Q: The target is bacteriohemerythrin from Acidiferrobacter sp.: MYWDWDPSLNVGIEVIDKQHKRIVDYINEIHDNLEDRDRNVLGGVIDSMIDYTLTHFAFEEALMERAGYPILKHHKLVHQSFAQRVQDHKKNFDEGKDVTRQLLGDLQIWLTSHIKRDDQDYAVLVRGALEEKSWIAKMLQKFFGS

The starting design is a 91-residue minibinder: QEEEVEEELRRLEREYEREKREILDELREKLTKNIRKFLESAAENGGGPSEEELRKLLRKLRSIVQIFIDVLEYLEREYEREVEEVRRRAQ

The two are predicted to dock like this:
């Protein structure tokens, strides 16, 4: 497997850790299709990975907002910057450029650094706020209602 | 005693079913909202949606469903842990 899940990537919020693992699963799927797949199929997997990652960022941001995370605006800017970079890679891919290996490397480096630095920081601050079981439904109403 | 354990298990089940229902209602509302916005946009264009626009909608919906599945699996696992704890204390 190209990227094995490292337990040091867990931030301690089970639903977030599962979402991070799913992004890693997409990255491994892209890697497994580098040489043996129709370019349209590979492009579709990249698009699916991008959509999931953007949805995950929105979920994460809603969680931080509910918990009152004080530097949420900075965290959103970090997410927006990376989202733009990944979308630029996809544009280059669609133009026929050979950028998929660079995209995989950028994803792995960025996600590792972001999870260990930025996501770990908010996770420590918000874990206590997540003990109420109804938080999931209330957070989802906020996440999806905007 | 045994009656108290059964009452607590019923309470846990009612809470779990209520939370699950709330999450599924939110999923339905979000899916409906995205589909409605897509159909309204397609109607304004007059020519109907392109294949690309439809594929983009479907990827968005899939991502939403995947997130909700993860949340529902988490909720179920927490419920199972609570049931196991109640039964363990009764032994």
């Amino acid at each position: 497997m190209y990227w094995d899940w490292d337990p040091s990537l867990n931030v301690g919020i089970e639903v977030i850790d599962k979402q991070h693992k799913r992004i890693v699963d997409y990255i491994n799927e892209i890697h497994d299709n580098l040489e043996d797949r129709d370019r349209n199929v590979l492009g579709g997997v990249i698009d699916s990975m991008i959509d999931y990652t953007l949805t995950h960022f929105a979920f994460e941001e809603a969680l931080m907002e509910r918990a009152g995370y004080p530097i949420l605006k900075h965290h959103k800017l970090v997410h927006q910057s990376f989202a733009q970079r990944v979308q630029d890679h996809k544009k280059n891919f669609d133009e026929g450029k050979d950028v998929t290996r660079q995209l995989l490397g950028d994803l792995q480096i960025w996600l590792t650094s972001h999870i260990k630095r930025d996501d770990q920081d908010y996770a420590v601050l918000v874990r206590g706020a997540l003990e109420e079981k109804s938080w999931i439904a209330k957070m989802l109403q906020k996440f999806f209602g905007s | 005693q045994e009656e108290e354990v059964e009452e607590e298990l019923r309470r846990l089940e009612r809470e779990y079913e209520r939370e699950k229902r709330e999450i599924l209602d939110e999923l339905r509302e979000k899916l409906t909202k995205n589909i409605r916005k897509f159909l309204e946009s397609a109607a304004e264009n007059g020519g109907g949606p392109s294949e690309e626009e439809l594929r983009k909608l479907l990827r968005k919906l899939r991502s939403i469903v995947q997130i909700f599945i993860d949340v529902l699996e988490y909720l179920e696992r927490e419920y199972e842990r609570e049931v196991e704890e109640v039964r363990r204390r009764a032994q």

Where do they meet?

A: The binder's second helix lies along target helices running from Glu14 to Tyr26 and Asp47 to Phe59. Its first helix meets the target's C-terminal stretch, around Lys133 to Gly145. Every structure and outcome here is a computed prediction, with nothing measured in a lab.

Q: Binder Tyr74 rests against target Glu14 and Ile136. Does Y74F compromise predicted binding relative to the start?

A: No, it roughly matches it. Phe74 still touches Glu14, so the hydroxyl seems dispensable here. The start remains the running best, which only an improvement replaces.

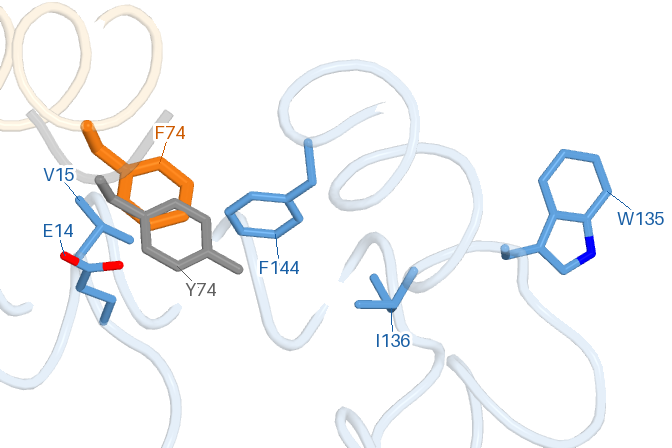
Y74F near target Glu14, Val15 and Ile136, with the old side chain gray, the new one orange and target residues blue. Only one of the repeated predictions is pictured each time, with dashes for its possible hydrogen bonds; the description keeps to bonds found in a majority of the models.

Q: Binder Lys33 and Ser63 hydrogen-bond to the backbones of target Gly145 and Tyr52, respectively, and Glu82 pairs with target Lys133. Does K33L+S63L+E82D sacrifice binding strength?

A: Yes, predicted strength is sacrificed. The binder cannot be placed reliably, so no contacts show which mutation is responsible.

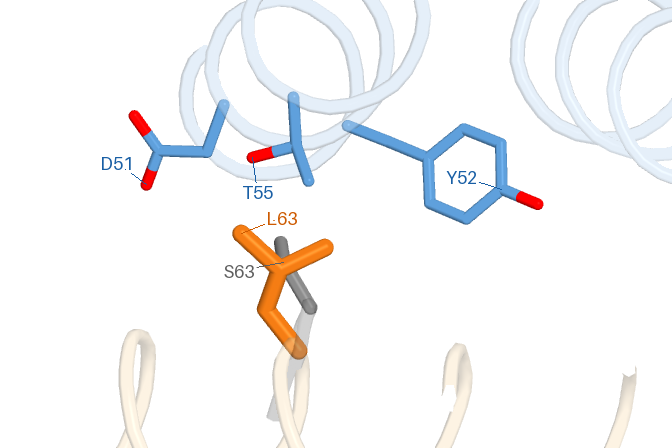
S63L with target Asp51, Tyr52 and Thr55.

Q: Binder Ser63 also touches target Thr55. Say whether S63Y alone raises binding.

A: It doesn't; it lowers predicted binding and leaves the pose uncertain. An aromatic ring may be too bulky so close to the target helix.

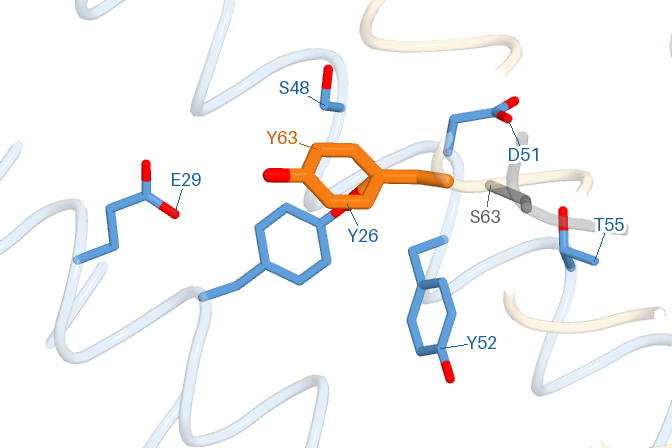
S63Y with target Tyr26, Asp51, Tyr52 and Thr55.

Q: Binder Lys30 contacts target Phe144, and Arg59 forms salt bridges with target Asp47 and Asp51. Does K30D+R59H compromise binding?

A: Yes, it is predicted to, and no dependable pose emerges. Removing positive charge beside two aspartates could contribute, though the mutations aren't separated.

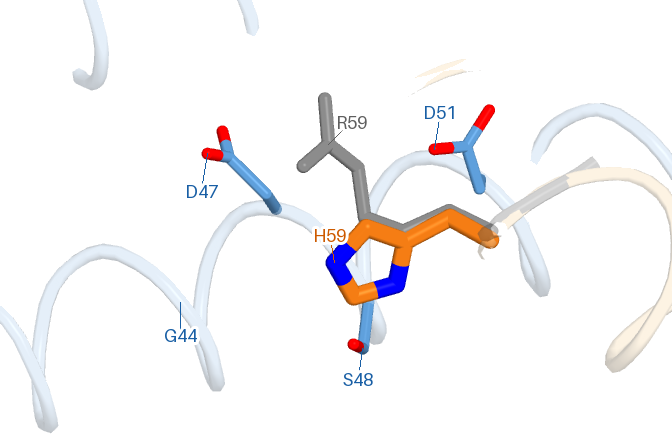
R59H laid onto the earlier design's pose, near target Asp47 and Asp51.

Q: Binder Asp70 bridges to target Lys18 and Arg22 and hydrogen-bonds to target Tyr52. Does D70E sacrifice binding strength?

A: No, predicted strength improves, making this the running best. Glu70 keeps the Arg22 bridge and Tyr52 bond, touches Lys18 without a salt bridge, and now lies against Tyr52. The extra methylene probably adds packing while keeping the acid within reach.

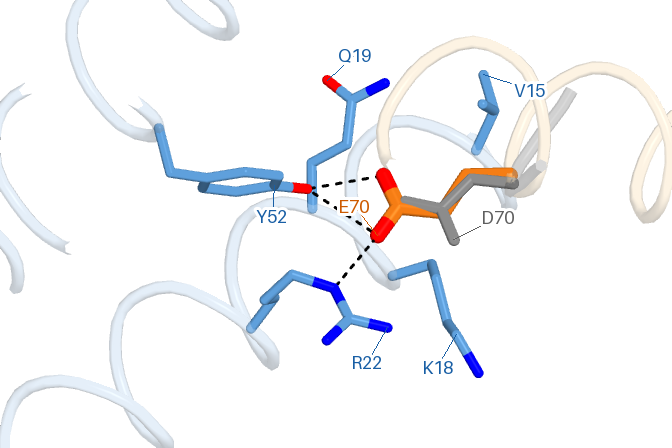
D70E with target Lys18, Arg22 and Tyr52.

Q: Binder Ser63 now touches target Asp51 and Thr55 and retains its backbone bond. Say whether S63A raises binding.

A: It does in the prediction, and it is carried forward. Ala63 sits against Asp51 without that bond, while binder Glu19 gains one to the backbone of target Ser134. A small, helix-favoring residue seems to suit this tight spot.

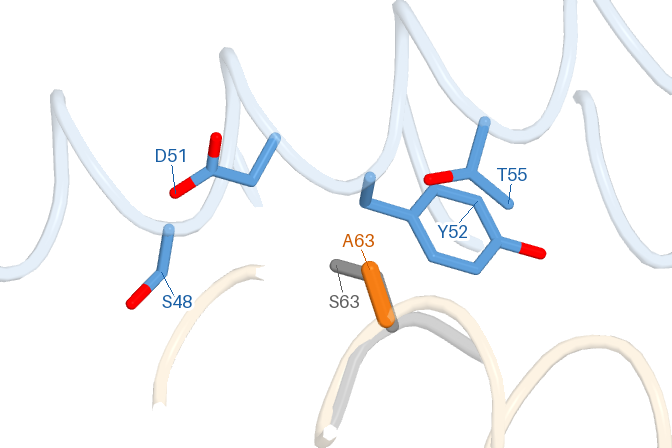
S63A with target Asp51, Tyr52 and Thr55.

Q: Binder Lys30 leans on target Phe144, Lys33 grazes the target's tail, and Glu78 sits near the like-charged target Glu14. Does K30Q+K33R+E78K compromise binding relative to the running best?

A: No, it's a predicted improvement, and all three stay. Gln30 and Arg33 behave much like their predecessors, while Lys78 bonds to the backbones of target Glu131 and Glu132. Binder Arg18 and Glu22 gain bonds to target Ser134, and Tyr74 to target Leu130, though Glu82 loses its salt bridge. Relieving charge repulsion may help, but no single mutation can take the credit.

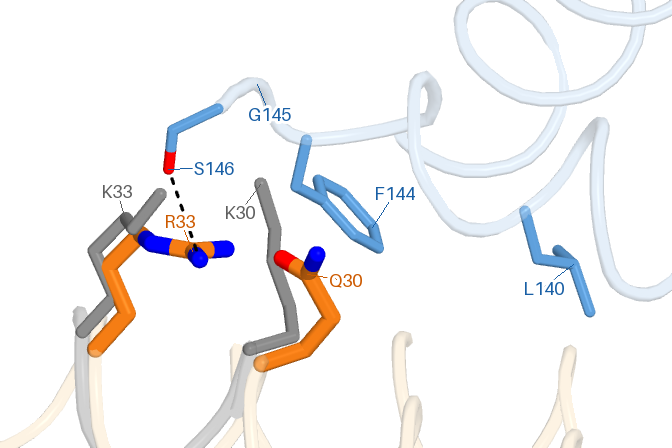
K30Q+K33R with target Phe144, Gly145 and Ser146.

Q: Binder Glu26 touches target Leu140 and Gln141, Phe68 touches target Leu140 and Phe144, and Glu70 pairs with target Arg22. Does E26Y+F68Y+E70Q sacrifice binding strength?

A: No, predicted strength is about preserved, so the running best stands. Tyr26 adds target Ala137, Tyr68 loses Phe144, and Gln70 gives up the salt bridge but still bonds to target Tyr52. Gains and losses may cancel.

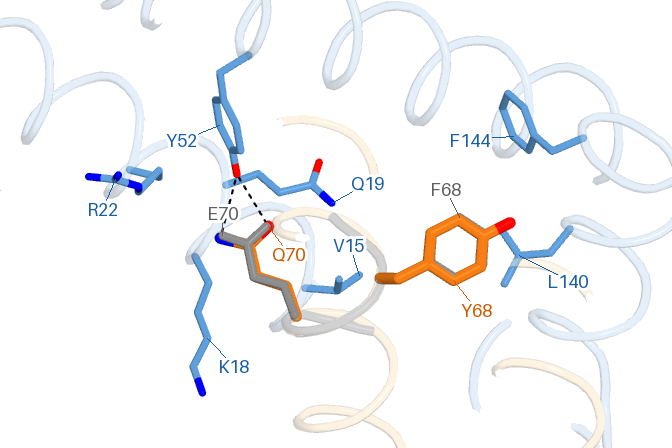
F68Y+E70Q with target Arg22, Tyr52, Leu140 and Phe144.

Q: Binder Arg62 brushes target Ser48. Arg77 and Arg81 both pair with target Glu14, and Arg81 also with target Glu131. Say whether R62E+R77Y+R81D raises binding.

A: It doesn't; predicted binding falls sharply. Tyr77 rests on Glu14, while Glu62 and Asp81 make no lasting contact. This acidic patch of the target probably needs positive partners.

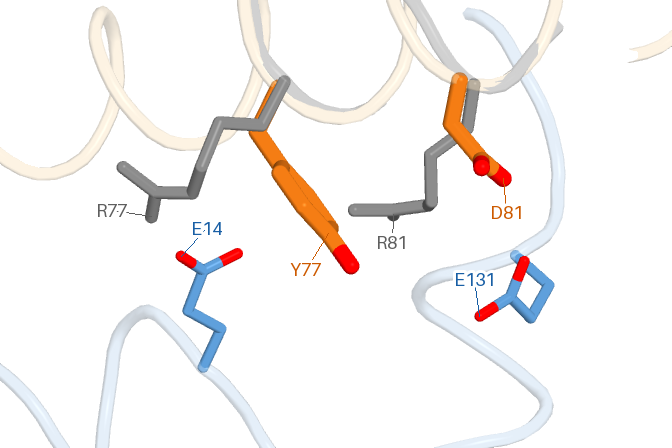
R77Y+R81D with target Glu14 and Glu131.

Q: Binder Gln66 lies against target Arg22 and Tyr52, and Ile67 nestles among target Gln19, Tyr52, Thr55, His56 and Phe59. Does Q66L+I67Q compromise binding?

A: Yes, the predicted loss is large, with no trustworthy pose. Burying a polar amide in place of isoleucine is a plausible cause, though Leu66 may share the blame.

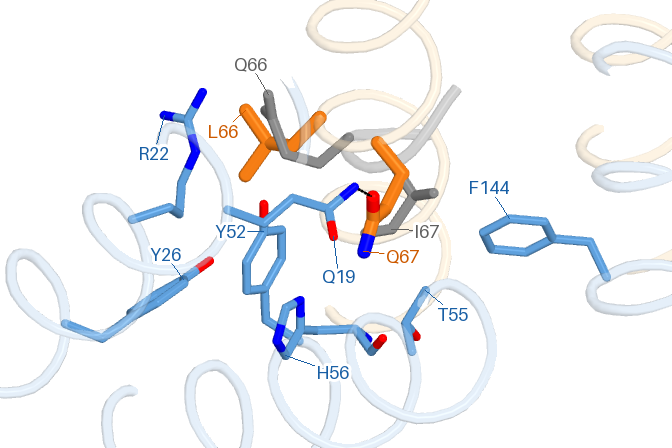
Q66L+I67Q with target Gln19, Arg22, Tyr52, Thr55 and His56.

Q: Does R81N alone, replacing the binder arginine that bridges target Glu14 and Glu131, sacrifice binding strength?

A: Yes, computed strength drops. Asn81 holds no stable contact, presumably because it is too short and lacks the charge to engage those acids.

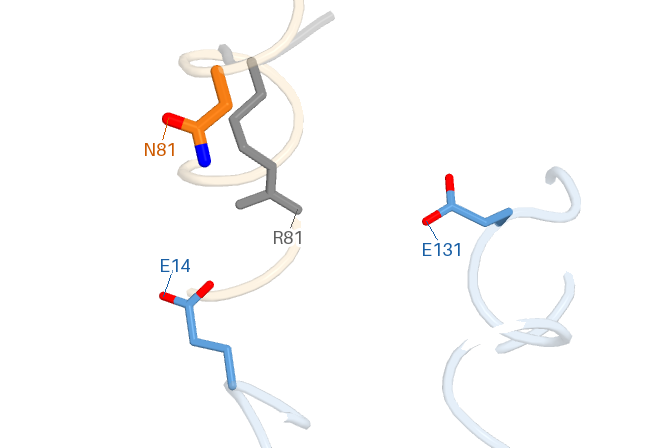
R81N with target Glu14 and Glu131.

Q: Binder Arg18 bonds to target Ser134. Binder Tyr74 touches target Glu14 and Val15 and bonds to target Leu130 and Glu131. Say whether R18Q+Y74F raises binding.

A: It does, as modelled, and this becomes the running best. Gln18 has no steady partner, while Phe74 fits against Glu14, Val15 and Leu130. Nonpolar packing may suit that spot, but Y74F was neutral in the starting design, so the gain could reflect R18Q or the changed surroundings.

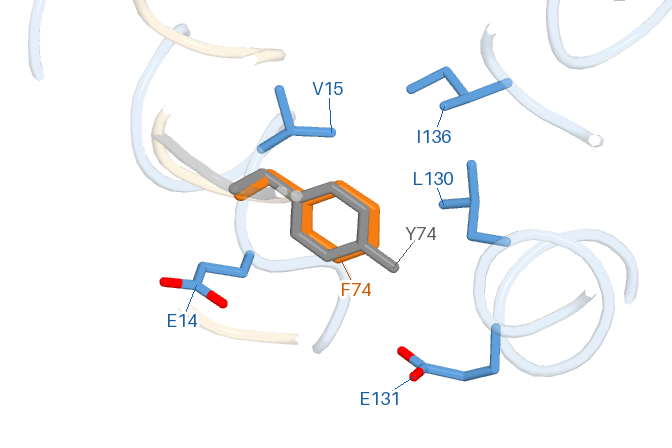
Y74F with target Glu14, Val15, Leu130 and Glu131.

Q: Binder Ile67 still fills the pocket around target Tyr52 and Phe59. Does I67V compromise binding?

A: Yes, it compromises predicted binding. Val67 keeps target Tyr52, Thr55 and Phe59 but loses Gln19 and His56. With one carbon fewer, it apparently underfills the pocket.

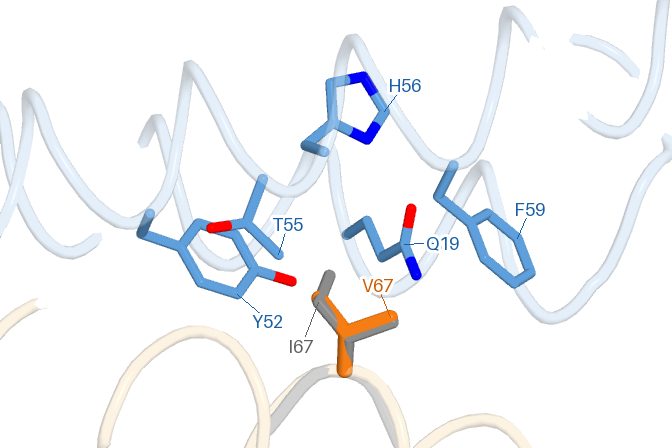
I67V with target Gln19, Tyr52, Thr55, His56 and Phe59.

Q: Binder Glu22 skims target Ser134, Ala137 and Gln141, Glu51 has no regular contact, and Gln66 meets target Arg22 and Tyr52. Does E22I+E51P+Q66L sacrifice binding strength?

A: Yes, strength is expected to fall. Ile22 settles against Ala137 and Gln141, Leu66 keeps the same neighbors, and Pro51 stays off the target. The contacts don't explain the loss, though proline may disturb the binder's second helix.

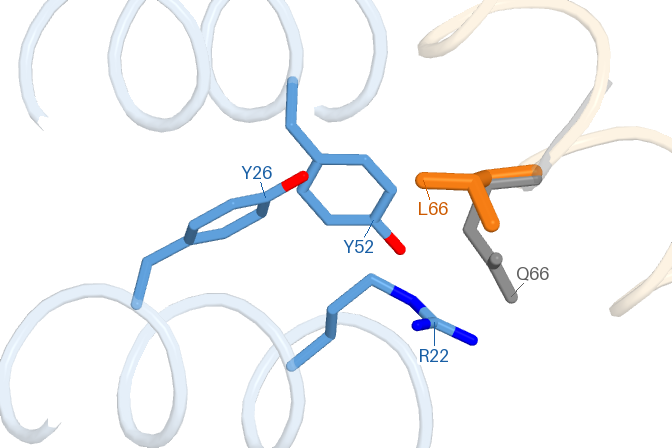
Q66L with target Arg22, Tyr26 and Tyr52.

Q: Binder Arg59 pairs with target Asp47 and Asp51. Say whether R59K raises binding.

A: It doesn't; it lowers modelled binding. Lys59 touches target Gly44 and Asp47 but forms neither salt bridge. Arginine's broad guanidinium group probably spans the two acids better than a single amine.

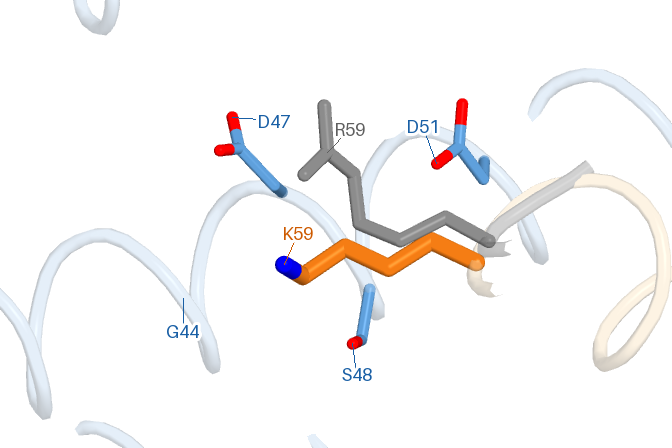
R59K with target Gly44, Asp47 and Asp51.

Q: Binder Phe68 sits against target Leu140 and Phe144. Does F68W compromise binding relative to the running best?

A: Yes, severely, in the prediction. Trp68 keeps Leu140 but loses Phe144. Tyr68 lost that contact too in a design that held level, so tryptophan's bulk may be the greater problem.

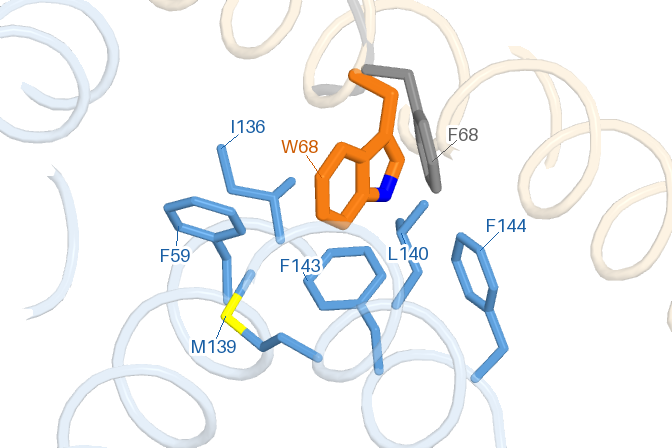
F68W with target Phe59, Leu140 and Phe144.

Q: Binder Gln66 and Glu70 both engage target Arg22 and Tyr52. Does Q66I+E70S sacrifice binding strength?

A: Yes, a great deal of predicted strength is lost. Ile66 keeps both neighbors, but Ser70 only bonds to target Gln19. Since Gln70 was tolerated in another combination, losing the reach to Tyr52 may matter more than losing the charge, although neither mutation is isolated.

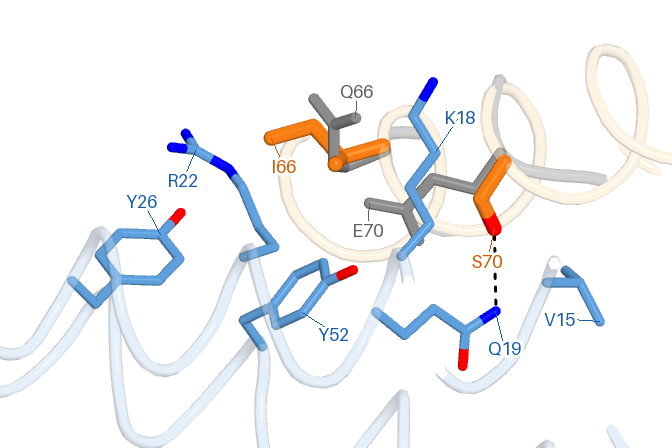
Q66I+E70S with target Gln19, Arg22 and Tyr52.

Q: Say whether R59A, trimming the binder arginine between target Asp47 and Asp51, raises binding.

A: It doesn't; computed binding is far weaker. Ala59 only grazes target Ser48 and Asp51. It lacks even lysine's charge and length, which probably accounts for the large loss.

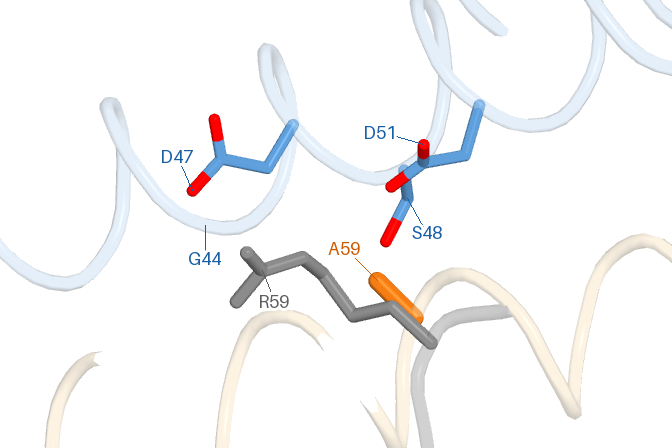
R59A with target Asp47, Ser48 and Asp51.

Q: Binder Val65 has no consistent contact with the target. Does V65I compromise binding?

A: Yes, predicted binding weakens. Ile65 has none either, so the contacts offer no explanation.

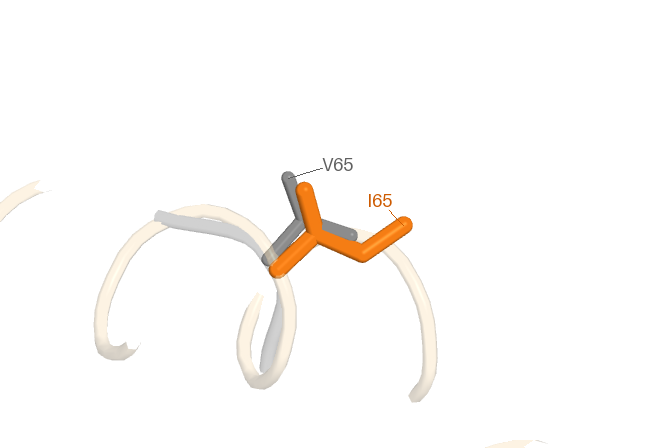
V65I, with no target residue close enough to be drawn.

Q: Which design is best overall?

A: The one carrying R18Q+K30Q+K33R+S63A+D70E+Y74F+E78K, predicted to bind far better than the start through a confidently modelled interface: QEEEVEEELRRLEREYEQEKREILDELREQLTRNIRKFLESAAENGGGPSEEELRKLLRKLRAIVQIFIEVLEFLERKYEREVEEVRRRAQ

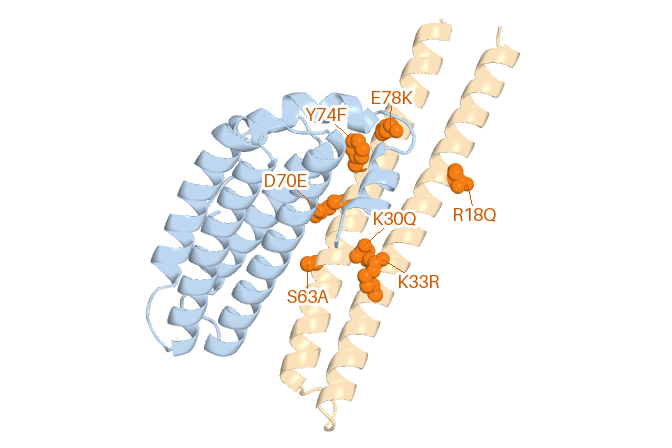
The final complex, with the target pale blue, the binder pale orange and side chains that differ from the start as orange spheres.

Q: What does this target want from a binder?

A: The predictions favor a closely fitted nonpolar center on the binder's second helix: a small Ala63, Ile67 filling the pocket by target Tyr52 and Phe59, Phe68 against target Leu140 and Phe144, and an aromatic ring at position 74.

Around that center, they favor long, complementary charged side chains: binder Arg59 for target Asp47 and Asp51, Glu70 for target Arg22 and Tyr52, and Arg77, Lys78 and Arg81 for the patch at target Glu14 and Glu131. On the first helix, binder Ile23, Glu26 and Gln30 cover the target's C-terminal stretch.

They disfavor extra bulk at binder positions 63 and 68, a smaller residue at 67, and replacing the arginines at 59 or 81. Less certainly, since these came in combinations, they argue against a polar residue at 67, serine at 70 and proline within the helix.